Client: The target is an ABM domain-containing protein from Alphaproteobacteria.

Target sequence: MSEHVHLIARLVPRVGQELALAQAMTSITPAVRGEPGCLAYTAHESRERPGTIVMYEVWESQAALDIHADGPNFRALAARFDELLGEPLAIELLHKIA

Starting nanobody: EVQLVESGGRLVRTGGSLRLSCAASGYTSDDYVMGWFRQAPGKEREVVAAINIRFNVPWYADSVKGRFTISRDNAKNTVYLQMNSLKPEDTAVYYCARSDRSGDGWGRPEYYDYWGQGTQVTVSS

Consultant: Every structure and outcome here is a computed prediction, and none is confirmed by experiment.

Client: Numbering sequentially along each chain, what does G103R in the binder's CDR3 do?

Consultant: Predicted binding is about the same. Glycine only grazes target R10 and A90, while arginine forms a salt bridge with E92 and a backbone hydrogen bond with I91. The added contacts bring no evident gain, so the starting design remains the incumbent.

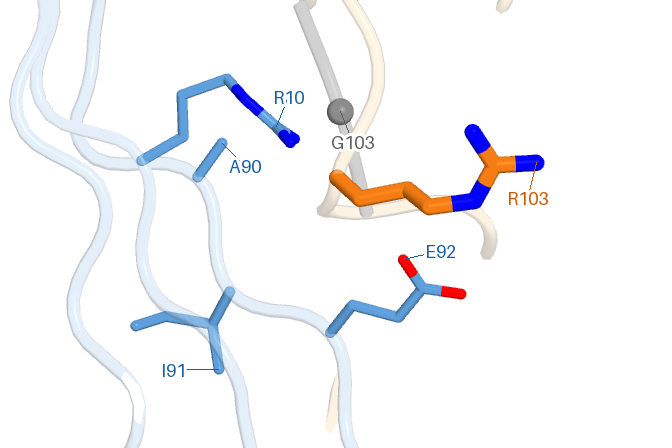
G103R, with the old residue in gray, the new in orange, and target R10, A90, I91 and E92 in blue. These views use one predicted model apiece and draw its polar contacts as dashes; the text goes by what most predictions agree on, which may be fewer bonds.

Client: What about D31M/D104A, in CDR1 and CDR3?

Consultant: This candidate is predicted to weaken binding. M31 keeps the contact with target L93 and adds I91. A104 loses a salt bridge to target R49, along with a possible repulsion from E87. Either substitution could be responsible.

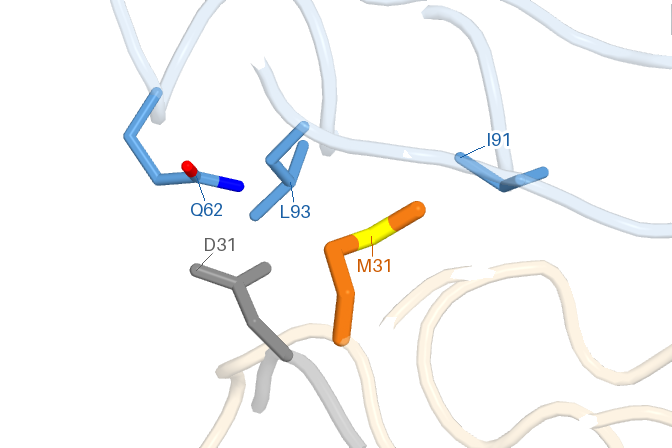
D31M beside target Q62, I91 and L93.

Client: And R54Y, in CDR2?

Consultant: It is less likely to bind, by the model. Arginine rests against target Q62 and pairs with the negatively charged D66. Tyrosine cannot be placed reliably, but the missing positive charge is a plausible cause.

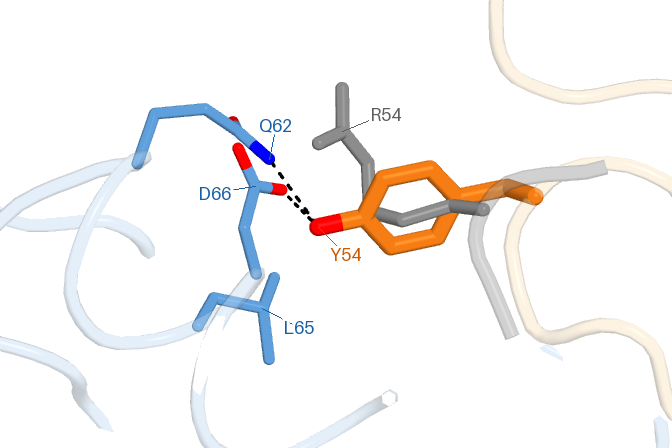
R54Y beside target Q62, L65 and D66.

Client: How does S102L/W106V in CDR3 fare?

Consultant: Predicted binding hardly changes. Like serine, L102 hydrogen-bonds to the backbone of target I91, and it also reaches L93. V106 lies against target P88 as tryptophan does, so the main contacts survive.

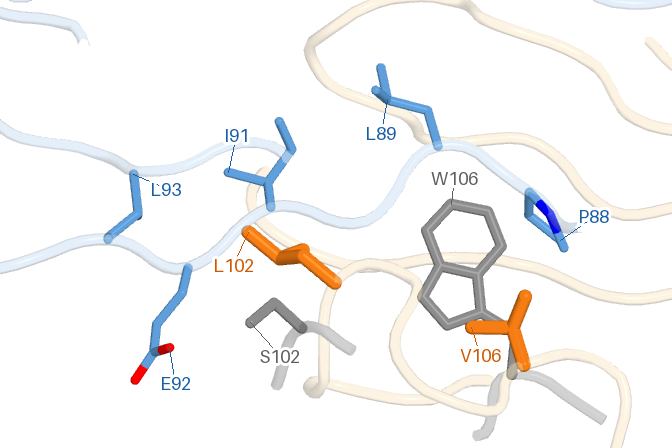
S102L/W106V with target P88, I91 and L93.

Client: What does N52L do in CDR2?

Consultant: It is predicted to improve binding. Asparagine only brushes target I91, whereas leucine settles against L89 and I91, probably because a nonpolar side chain suits those hydrophobic strand residues. Binder R72 also gains a salt bridge to target D70. This candidate becomes the incumbent.

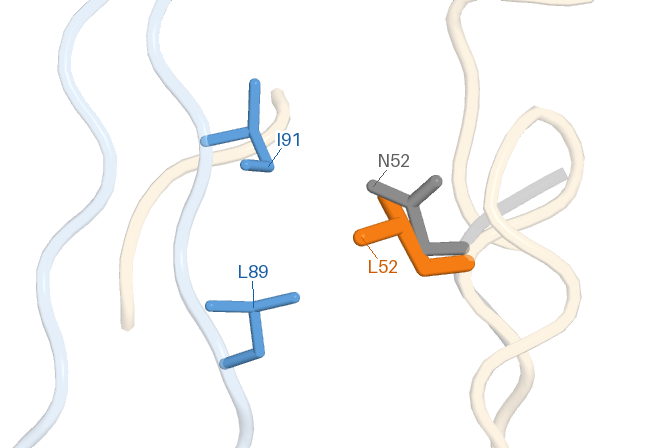
N52L with target L89 and I91.

Client: And W59Q, in the same loop?

Consultant: Predicted binding is much weaker. Tryptophan covers target G86, E87 and P88. Glutamine's position is uncertain, but a smaller, polar side chain presumably cannot replace that broad ring.

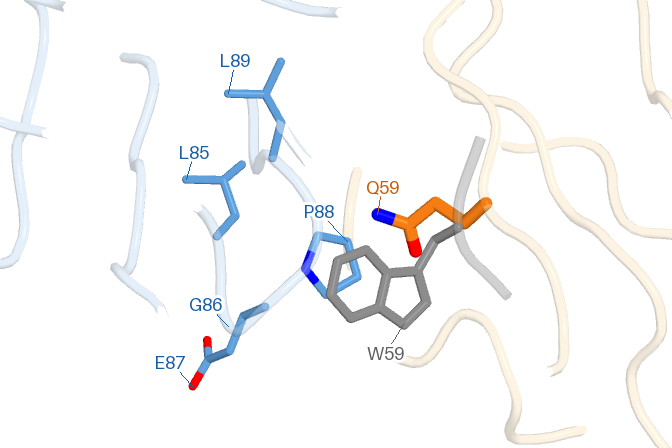
W59Q beside target G86, E87 and P88.

Client: What about F55L/S102F, in CDR2 and CDR3?

Consultant: The pair is predicted to impair binding severely. F55 nestles among target L65, A69, F74 and I91, and S102 hydrogen-bonds to the I91 backbone. Neither replacement is placed with confidence, so lost aromatic packing at 55 and crowding at 102 are both possible.

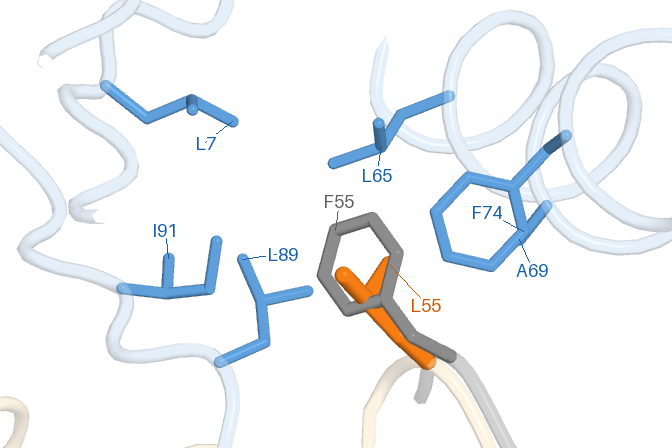
F55L among target L65, A69, F74 and I91.

Client: What happens with R54S?

Consultant: Predicted binding is weaker. Serine gives up the contacts with target Q62 and D66 and merely skims A69. Short and neutral, it cannot reproduce the salt bridge.

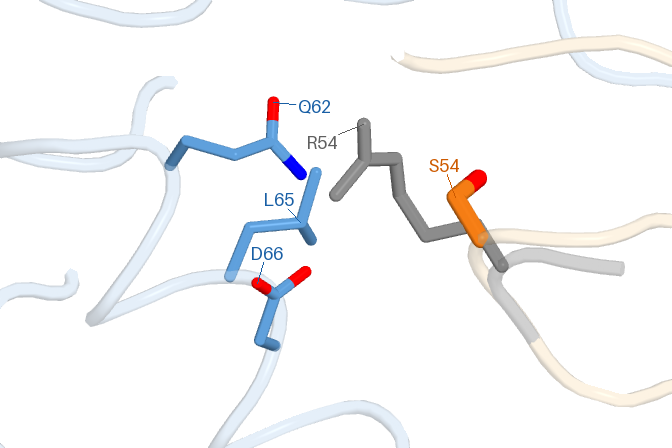
R54S near target Q62, L65 and D66.

Client: And W59V?

Consultant: This candidate is far less likely to bind, by the model. Valine has no dependable placement where tryptophan spans target G86 to P88. Taken with glutamine, this suggests that the site needs a large, flat surface and that hydrophobicity alone is insufficient.

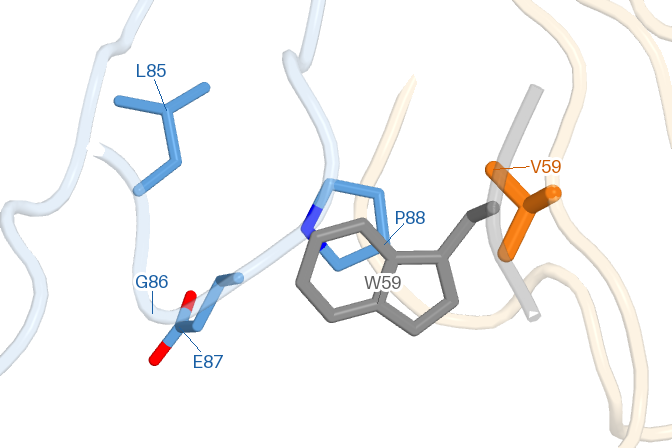
W59V near target G86, E87 and P88.

Client: How about D104S/G107V, in CDR3?

Consultant: Together they are predicted to strengthen binding. In the incumbent, D104 pairs with target R10 but sits near the like-charged E87; serine makes no lasting contact. V107 adds packing against target P88 that glycine lacks. Less repulsion, more packing or both may help, and both substitutions join the incumbent.

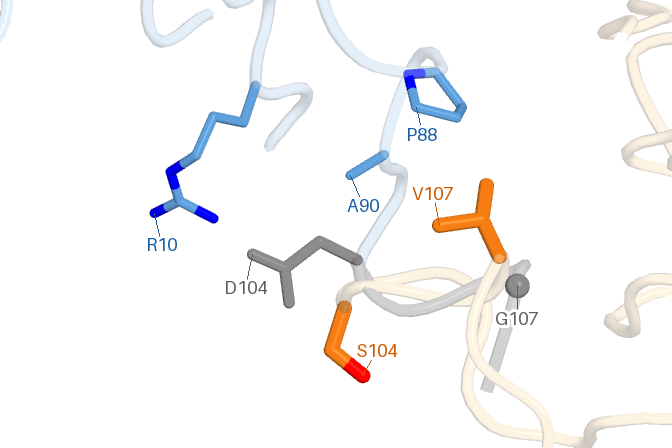
D104S/G107V with target R10, P88 and A90.

Client: What does R54Y/Y111N do?

Consultant: It is predicted to weaken binding greatly. Y54 hydrogen-bonds to target Q62 and touches L65, but the D66 salt bridge is gone. Binder position 111, in CDR3, has no stable contact before or after, which points toward 54.

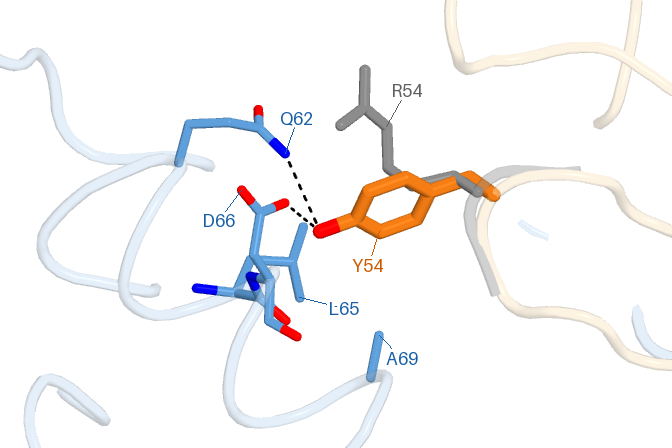
R54Y with target Q62, L65, D66 and A69.

Client: And R54Y alone on this incumbent?

Consultant: Predicted binding is again far weaker, so R54Y suffices for the loss. Tyrosine hydrogen-bonds to target Q62 and D66 and meets L65, yet these contacts apparently cannot replace the charge pair.

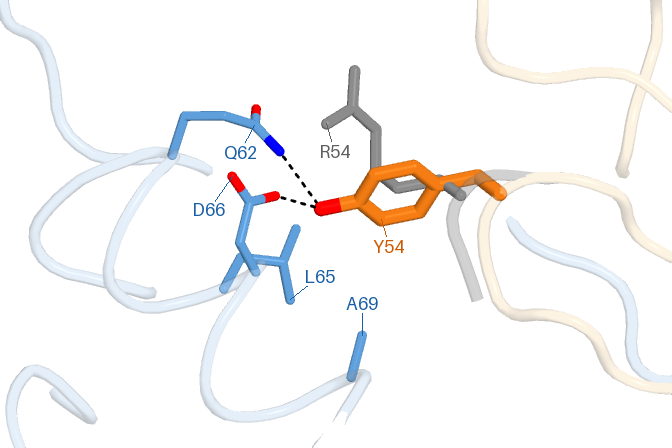
R54Y facing target Q62, L65, D66 and A69.

Client: What about I53V/R54Y?

Consultant: By the model, it is much less likely to bind. Neither residue at CDR2 position 53 engages the target steadily, and Y54 again trades the salt bridge for hydrogen bonds. Binder G103 also loses its backbone bond to target I91.

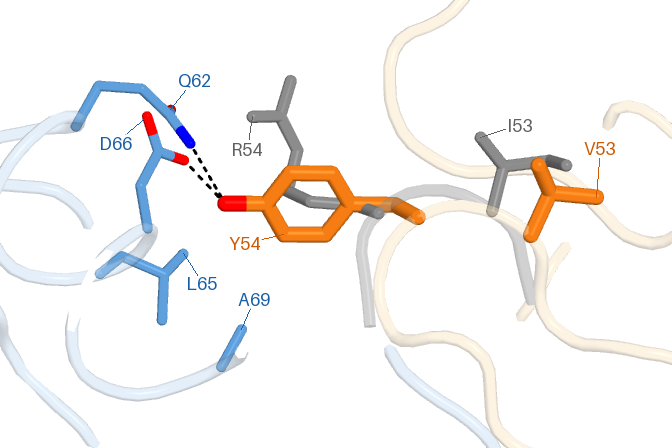
I53V/R54Y with target Q62, L65, D66 and A69.

Client: And V33A/Y111N, in CDR1 and CDR3?

Consultant: Predicted binding is essentially unchanged. Neither position holds a target contact before or after. Binder W106 gains a hydrogen bond to the target's L89 backbone, while binder L52 and K65 lose packing against I91 and D82, respectively. The incumbent stays.

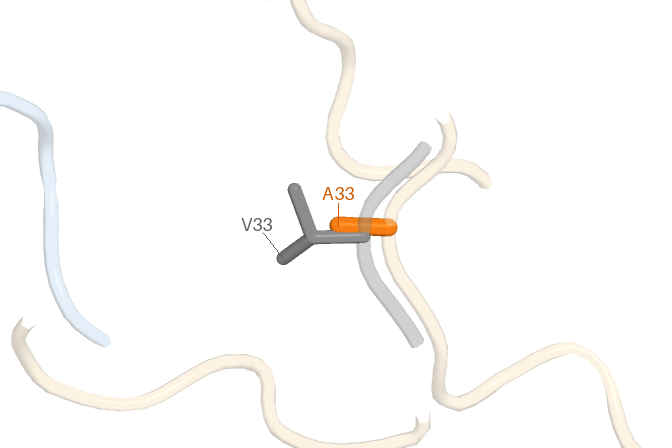
V33A, with no target residue close enough to draw.

Client: How does S29D/R54Y fare?

Consultant: It is predicted to impair binding sharply. CDR1 position 29 has no steady contact either way. Y54 hydrogen-bonds to target Q62 and D66, and binder W106 gains contact with L89, but these do not seem to offset the lost salt bridge.

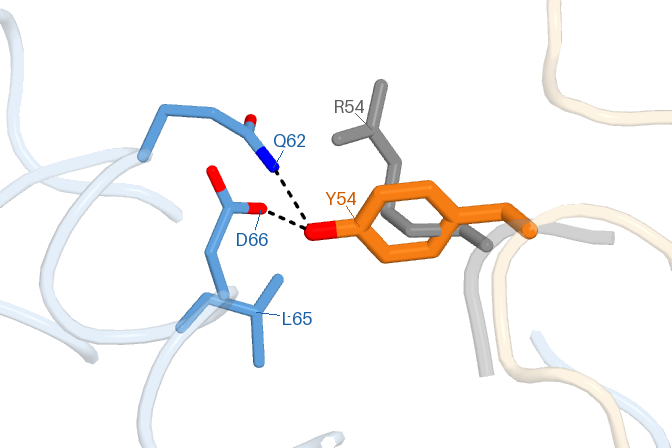
R54Y near target Q62, L65 and D66.

Client: What about L52F/R54Q?

Consultant: Predicted binding is far weaker, and neither new side chain can be located reliably. Glutamine lacks the charge to pair with target D66, and phenylalanine may fit L89 and I91 less well than leucine. Their effects cannot be separated.

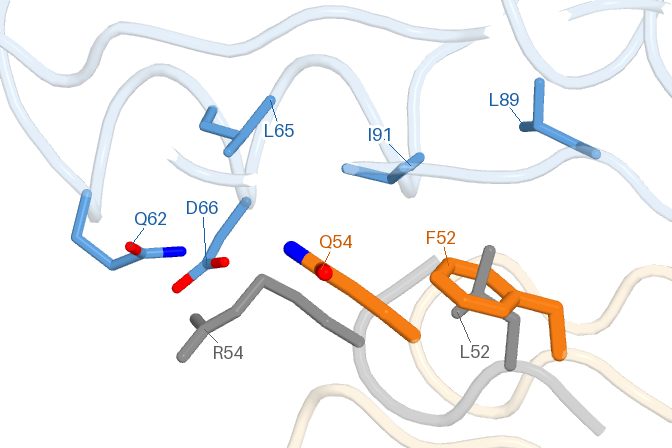
L52F/R54Q with target Q62, D66, L89 and I91.

Client: And V33A by itself?

Consultant: It is about as likely to bind as the incumbent, by the model. Position 33 still makes no firm contact. Binder W106 gains a bond to the target's L89 backbone, while binder D31 loses its contact with L93, and binder L52 and S102 each lose one with I91.

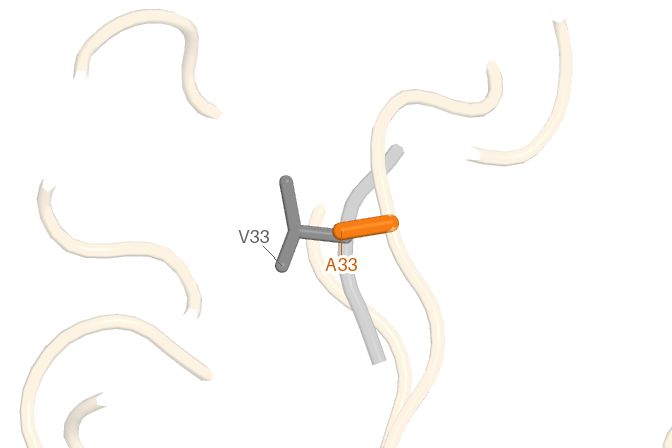
V33A, with no target residue near enough to show.

Client: What does S29D do alone?

Consultant: It leaves predicted binding about level. Neither serine nor aspartate holds on to the target, so the added charge seems to matter little here.

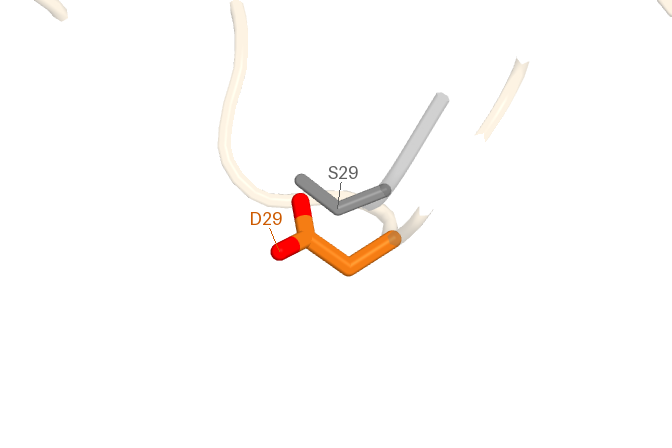
S29D, with no target residue within drawing range.

Client: And S102N/S104T?

Consultant: This candidate is predicted to weaken binding. N102 touches target I91 but loses serine's hydrogen bonds to its backbone. T104 gains only a glancing contact with target A90, and binder V107 leaves P88. The lost contacts may explain the drop, though neither substitution is isolated.

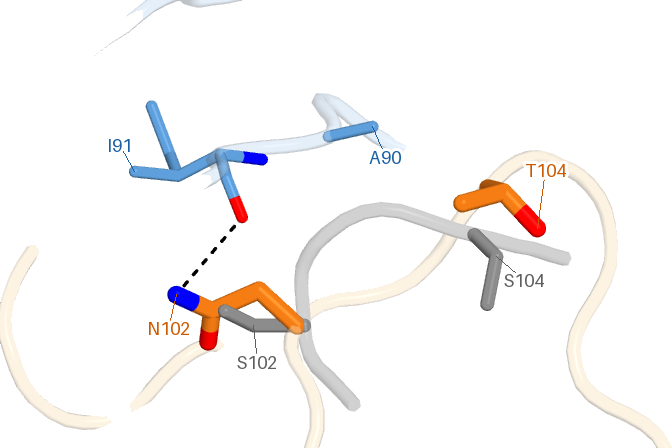
S102N/S104T beside target A90 and I91.

Client: Which design is best overall?

Consultant: The incumbent carrying N52L/D104S/G107V. Its predicted binding is far stronger than the starting design's, with moderate confidence in the modelled interface.

Final sequence: EVQLVESGGRLVRTGGSLRLSCAASGYTSDDYVMGWFRQAPGKEREVVAAILIRFNVPWYADSVKGRFTISRDNAKNTVYLQMNSLKPEDTAVYYCARSDRSGSGWVRPEYYDYWGQGTQVTVSS

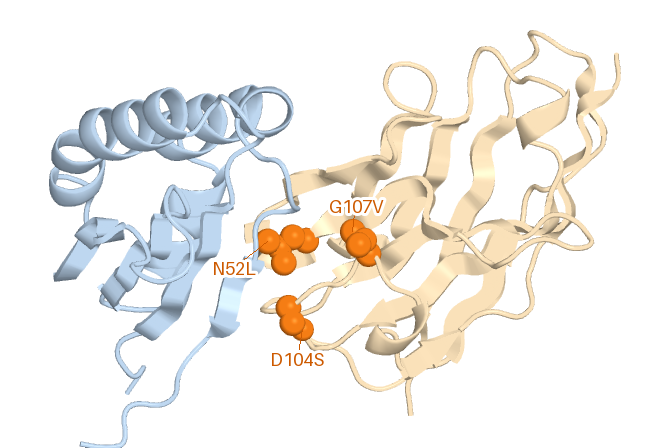
The final complex, with the target pale blue, the binder pale orange and the N52L/D104S/G107V side chains as orange spheres.

Client: What does this target want from a binder?

Consultant: The predictions favor a hydrophobic CDR2: leucine at 52 against target L89 and I91, phenylalanine at 55 among L65, A69, F74 and I91, and a broad tryptophan at 59 over P88. Beside these, they favor a positively charged arginine at 54, paired with target D66.

In CDR3, they favor hydrogen bonds from 102 and 103 to the target's I91 backbone, which more than one side chain allows, and nonpolar residues at 106 and 107 against P88. Neutral S104 and V107 are supported only as a pair, and the case for F55 also rests on a double substitution.

The predictions argue against neutral replacements at 54, smaller side chains at 59, and substitutions that break the hydrogen bonds to target I91.